A binder to this site on a bacterial MqsA family antitoxin, part of a type II toxin-antitoxin system, has to satisfy several kinds of chemistry at once. A cysteine-containing loop presents neighboring aromatic rings, acidic side chains lie nearby, and a helix mixes hydrophobic and polar groups. The binder, a 115-residue nanobody, must cover the nonpolar surface without stranding polar groups that would otherwise bond to water.

Target sequence: MTGELENDRCYFCNGKLESKPATIPIVKNDTVVVIKNVPAQVCTQCGEAIMNSSIARNVDILLKQAYRLNSQVSVIGYAEALAHAV

Starting nanobody: EVQLVESGGGLVQAGESLRLSCAASGSISNINAMGWYRQPPGKQREGVAAIFMFDRIRYAESVKGRFAISKANAKNTVYLQMNSLRPEDTAVYYCKVLVDDKLYWGQGTQVTVSS

This is the structural model for those sequences.
């Protein structure tokens, strides 16, 4: 309980994490935004992709921009879209 | 410097419901994940339910359809509604949160389901 090992382990299944790009589908209010090549830690056991806070903030910026375009489905590349959002 | 306050455990009969809550307080900029693990008697801790960034939800197969996880963002609080409880759900339930990339565990609350 007091041992905090957890940045190396999957939040949910406690499997080993691997740092690699992930595809993150986000569904909100009938809108689908798929963000490709997001830097993440991906569980080798269950496949869950976990973002750190810095990456999550960038994803949030990209989501807000995608929602303003009023498209039902958007597929965007993380690095490419973020470069244009600066 | 995040503190967790858990509530809602107890003793119930099979088929009844309980609702757990876990409120996170302190210096919080970003919550990456919130959810629950449980440790049944004599067994390893196992994940029960979690909410990740952008409202992605995971459940253990053994609880799908019976348990529902939800959150109140304004209160930094996560809830676990546990319906149709079974004796095998008996365990110490732990709130687990990932806040600003650091993990925090609650002290645990006992849930006992008698047949």

Residues are numbered sequentially along each chain, not by an antibody scheme. Every structure here, and every gain, loss or lack of effect, is a computed estimate and not a measurement. Each mutant is built on the running best and compared with it.

## Mutant 1: F52Y

F52Y leaves predicted binding unchanged. In CDR2, Phe52 rests against target Tyr11 and Glu48, and tyrosine keeps these contacts while also reaching target Ile50. The added hydroxyl finds no hydrogen-bond partner on the target, which may be why the swap matters so little. The starting design remains the running best.

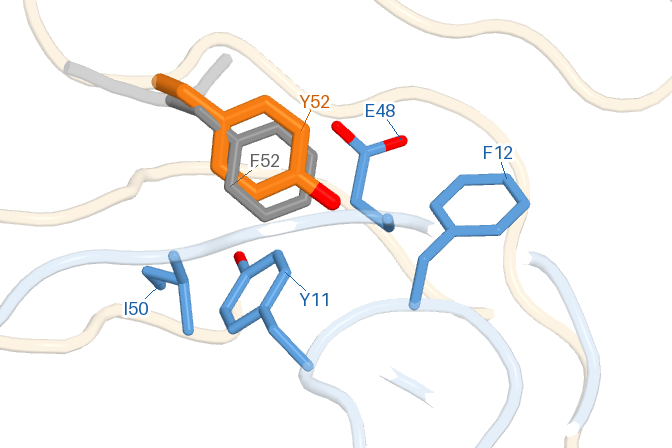
F52Y near target Tyr11, Phe12, Glu48 and Ile50, with the old side chain in gray, the new one in orange and target residues in blue. The close-ups each come from a single predicted structure, whose polar contacts are dashed; only those that persist from model to model count as bonds in the text.

## Mutant 2: L103N

L103N is computed to be neutral and is not kept. Leu103 in CDR3 lies against target Glu6 and Tyr11, whereas the smaller, polar asparagine only grazes them. The leucine's hydrophobic contact therefore seems to contribute little.

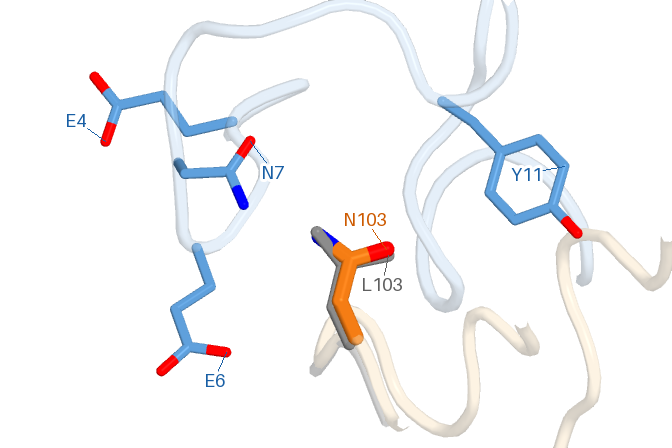
L103N beside target Glu4, Glu6, Asn7 and Tyr11.

## Mutant 3: R56N/L103Y

R56N/L103Y comes out behind in the prediction and is dropped. In CDR2, the salt bridge from Arg56 to target Glu48 becomes a hydrogen bond from asparagine. Tyr103 retains the leucine's contacts, adds target Leu5 and bonds to the backbone of target Arg9. Either the lost charge pair or the bulkier ring could be responsible, since the two changes arrive together.

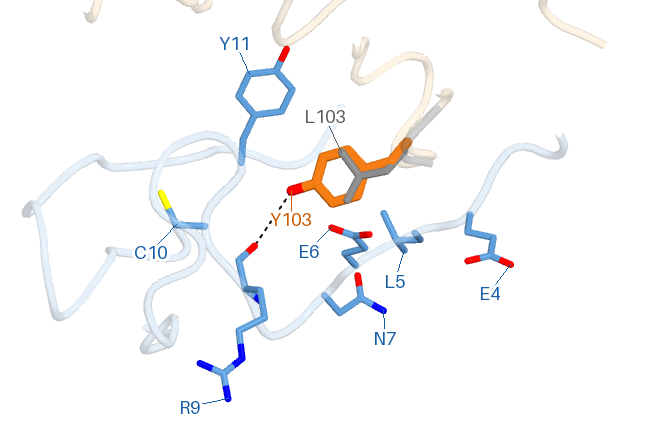
L103Y among target Leu5, Glu6, Arg9 and Tyr11.

## Mutant 4: F52P

F52P is predicted to destabilize the complex severely and is discarded. The model no longer places the nanobody on the target with confidence, so no new contacts can be described. Proline removes the ring that lay against target Tyr11 and Glu48, and it may also distort CDR2 by restricting the backbone.

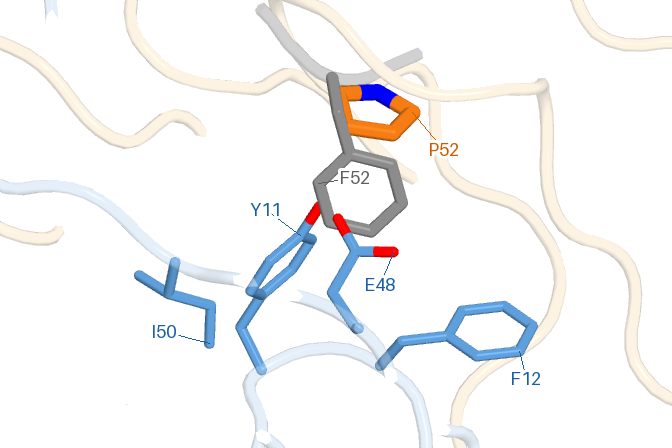
F52P with target Tyr11, Phe12, Glu48 and Ile50.

## Mutant 5: N32L/F52Y

With N32L/F52Y, predicted binding is improved, and this mutant becomes the running best. In CDR1, Asn32 gives up a hydrogen bond to the backbone of target Met51, and leucine instead settles against Ser53 in the target helix. Tyr52 touches target Tyr11 and Glu48, as phenylalanine did. Because F52Y alone was neutral, the gain probably comes from Leu32, at least alongside Tyr52. Its nonpolar bulk may cover this surface better than the amide does.

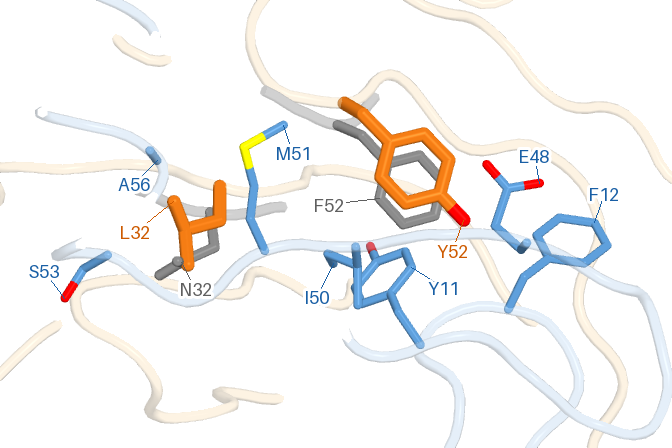
N32L/F52Y with target Tyr11, Glu48, Met51 and Ser53.

## Mutant 6: R56Y

R56Y makes no appreciable difference to the prediction and is not adopted. Arg56 forms a salt bridge with target Glu48 and bonds to the backbone of target Ala49. Tyrosine trades these for a hydrogen bond to the backbone of target Pro25. This salt bridge thus appears replaceable, perhaps because binder Arg58 also pairs with Glu48, and its loss alone may not explain the R56N/L103Y result.

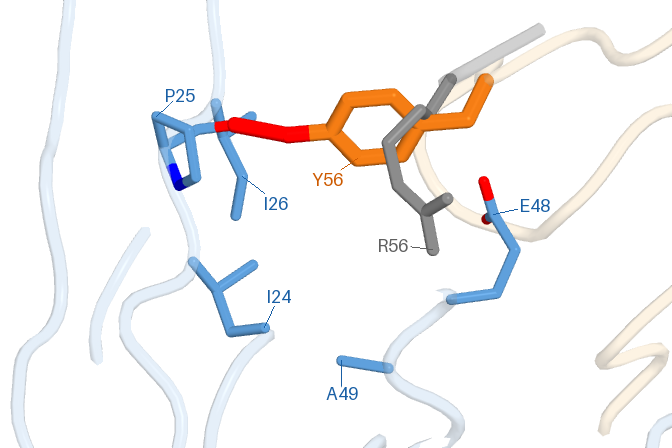
R56Y near target Pro25, Glu48 and Ala49.

## Mutant 7: L98V

L98V is computed to be unfavorable, so Leu98 stays in CDR3. Both side chains touch target Tyr11, but contacts elsewhere suffer. Binder Gly35 loses its backbone hydrogen bond to Tyr11, and binder Ala50 draws away from target Tyr11 and Phe12. The shorter valine may let the aromatic loop sit differently against the nanobody.

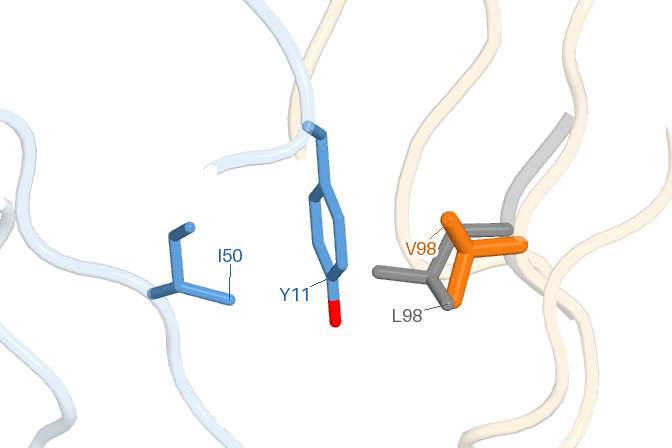
L98V beside target Tyr11 and Ile50.

## Mutant 8: N30I

N30I is predicted to stabilize the complex and is carried forward as the running best. Asn30 in CDR1 only brushes target Arg57, whereas isoleucine lies along the helix against Ser53, Ala56 and Arg57. Binder Ser29 also gains a hydrogen bond to Arg57. A branched hydrocarbon plausibly suits this face, where an alanine methyl and the aliphatic stem of arginine offer nonpolar surface.

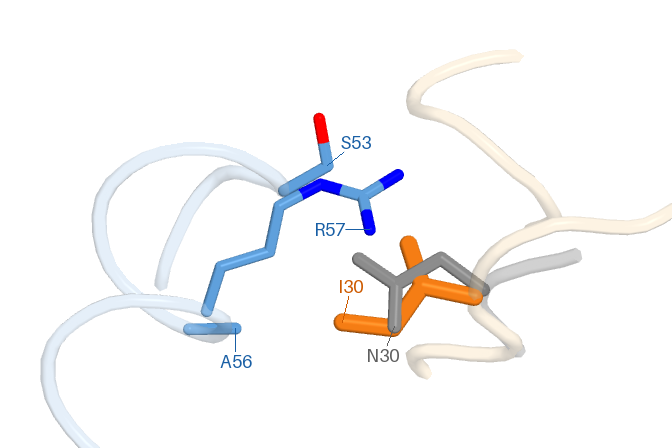
N30I against target Ser53, Ala56 and Arg57.

## Mutant 9: K96I

Predicted binding is reduced by K96I, which is set aside. Lys96 in CDR3 rests against target Tyr11 and hydrogen-bonds with it, including to its backbone. Isoleucine holds no lasting contact with the target. Binder residues 29, 30 and 32 also lose contacts around the helix, and new hydrogen bonds from binder Arg58 and Asp100 do not compensate. The site seems to need the reach and polar tip of lysine.

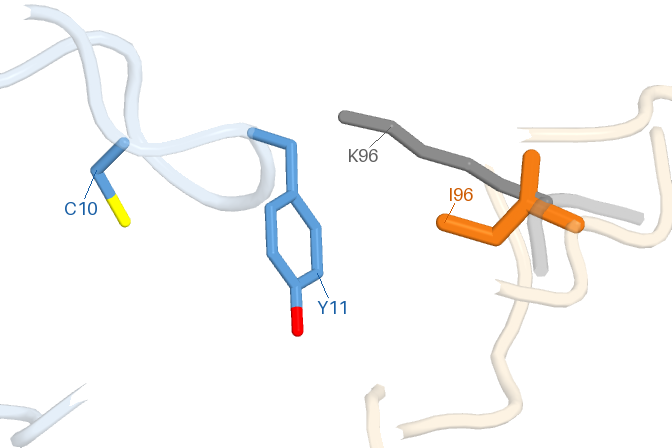
K96I beside target Cys10 and Tyr11.

## Mutant 10: L103N

On the current running best, L103N again has no net predicted effect, and leucine is retained. This time asparagine replaces the nonpolar contacts to target Glu6 and Tyr11 with a hydrogen bond to Glu6 and a main-chain bond to target Glu4. Polar and nonpolar contacts appear roughly interchangeable here.

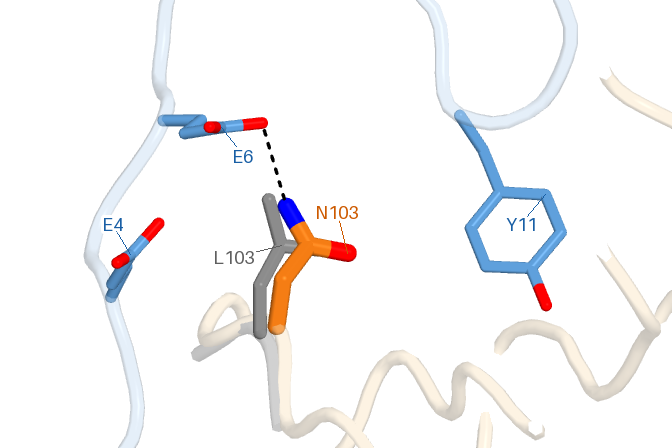
L103N with target Glu4, Glu6 and Tyr11.

## Mutant 11: K102R

K102R comes out level with the running best and is not kept. Lys102 in CDR3 touches target Leu5, and arginine extends the contact to Gly3 and Glu4 without forming a salt bridge. This N-terminal stretch of the target may be too flexible to reward extra contact.

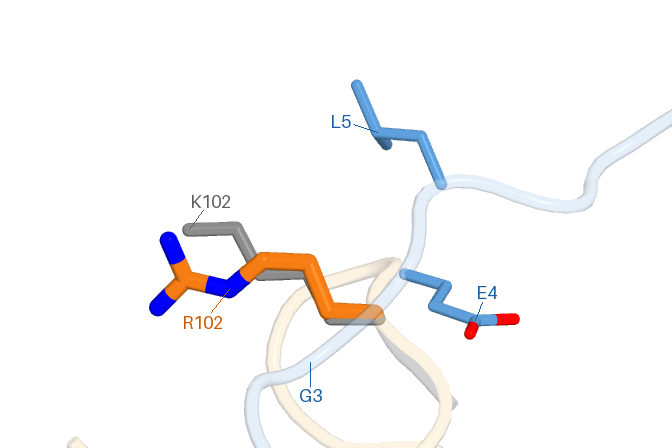
K102R alongside target Gly3, Glu4 and Leu5.

## Mutant 12: L32G

L32G comes out behind in the prediction, so Leu32 remains. In the running best, leucine covers target Asn52 and Ser53, while glycine makes no consistent contact. The result suggests that position 32 needs a side chain to fill this space, although glycine could also loosen CDR1.

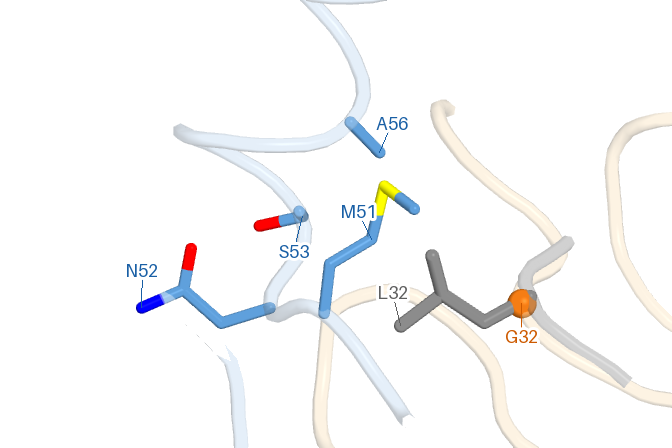
L32G near target Met51, Asn52, Ser53 and Ala56.

## Mutant 13: Y52H/R58G

Y52H/R58G is computed to be strongly unfavorable and is dropped. His52 touches target Glu48 in place of Tyr11. Removing the Arg58 side chain from CDR2 eliminates its salt bridge to Glu48 and its contact with target Cys46, and leaves only a faint contact with target Phe12. Both mutations strip cover from the target's aromatic pair, a likely cause, but their shares cannot be separated.

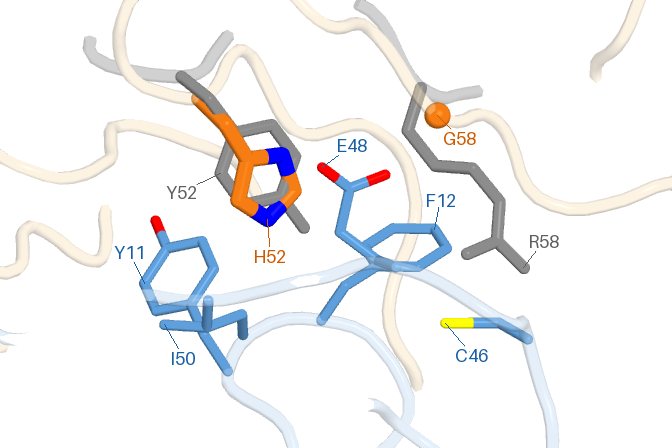
Y52H/R58G with target Tyr11, Phe12, Cys46 and Glu48.

## Mutant 14: I30N/L32R

Predicted binding is essentially unchanged by I30N/L32R, and the running best stands. Asn30 exchanges the isoleucine's broad helix contact for a hydrogen bond to target Ser53. Arg32 stays against target Asn52, bonds to the backbone of Met51 and forms a salt bridge with Glu6. Since isoleucine outperformed asparagine earlier, the arginine may be offsetting a loss at position 30, though L32R is not tested alone.

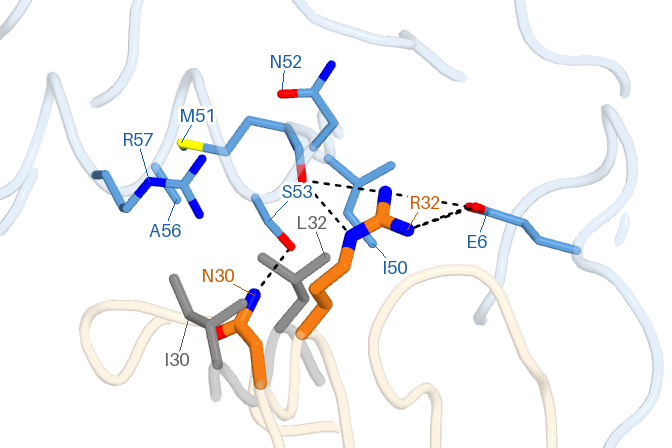
I30N/L32R with target Glu6, Met51, Asn52, Ser53 and Arg57.

## Mutant 15: G35N/K102R

G35N/K102R falls far behind in the prediction and is discarded. Gly35 in CDR1 bonds to target Tyr11 through its own backbone, while asparagine bonds to the backbone of Tyr11. Binder Tyr37 loses its hydrogen bond to the backbone of target Phe12, and binder Ala50 loses contact with Tyr11. Arg102 touches target Glu4 instead of Leu5. K102R alone was neutral, which points to G35N, whose side chain probably crowds the space that Tyr11 occupies.

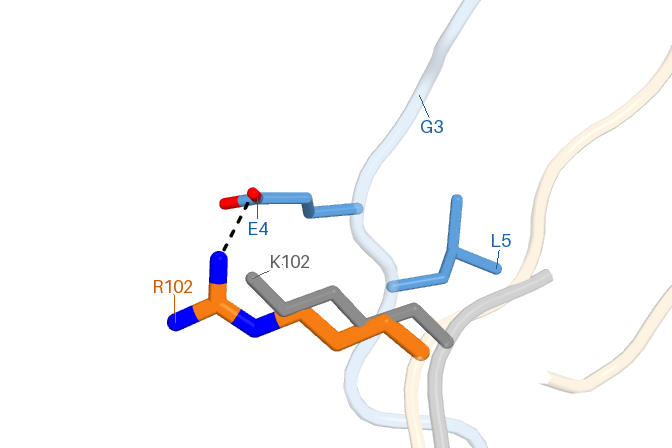
K102R, one mutation of the pair, beside target Gly3, Glu4 and Leu5.

## Mutant 16: S29D

S29D neither helps nor harms predicted binding and is not adopted. The hydrogen bond from Ser29 in CDR1 to target Arg57 becomes a salt bridge. The cost of stripping water from the charges may cancel the benefit of pairing them.

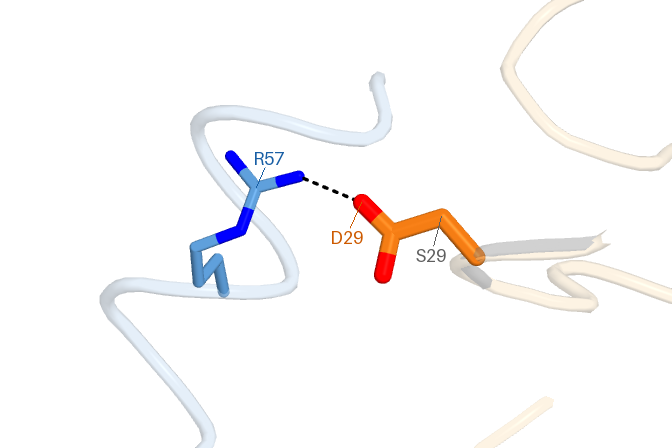
S29D beside target Arg57.

## The overall best design

The best design is mutant 8, which carries N30I/N32L/F52Y. It comes out far ahead of the starting nanobody in the prediction, and its modelled interface is moderately confident.

Final nanobody: EVQLVESGGGLVQAGESLRLSCAASGSISIILAMGWYRQPPGKQREGVAAIYMFDRIRYAESVKGRFAISKANAKNTVYLQMNSLRPEDTAVYYCKVLVDDKLYWGQGTQVTVSS

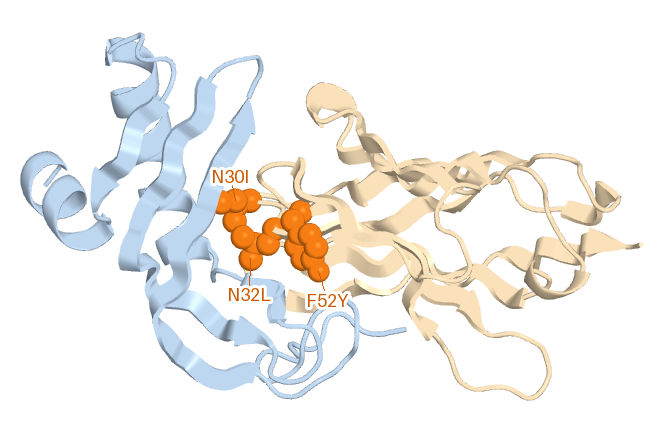
The final complex, with the target in pale blue, the binder in pale orange and side chains that differ from the start as orange spheres.

## What the target wants

The predictions favor a close fit around target Tyr11 and Phe12. On the binder, this means glycine at 35, phenylalanine or tyrosine at 52, a long hydrogen-bonding lysine at 96 and leucine at 98. Framework Tyr37, Ala50 and Arg58 complete this region in the model, although Tyr37 and Ala50 are never varied and Arg58 is changed only in a pair.

Along the target helix, the predictions favor isoleucine at binder position 30 and a substantial side chain at 32, either leucine or possibly arginine. Binder Phe54 on the hydrophobic patch around target Ile26, Met51, Val59 and Leu63, and binder Asp101 at target Ser53, also make contact but are untested. Positions 29, 56, 102 and 103 tolerate the single substitutions tried, with no predicted gain.

The changes to avoid are added bulk at 35, proline at 52, shorter side chains at 96 or 98, glycine at 32, and the combinations Y52H/R58G and R56N/L103Y.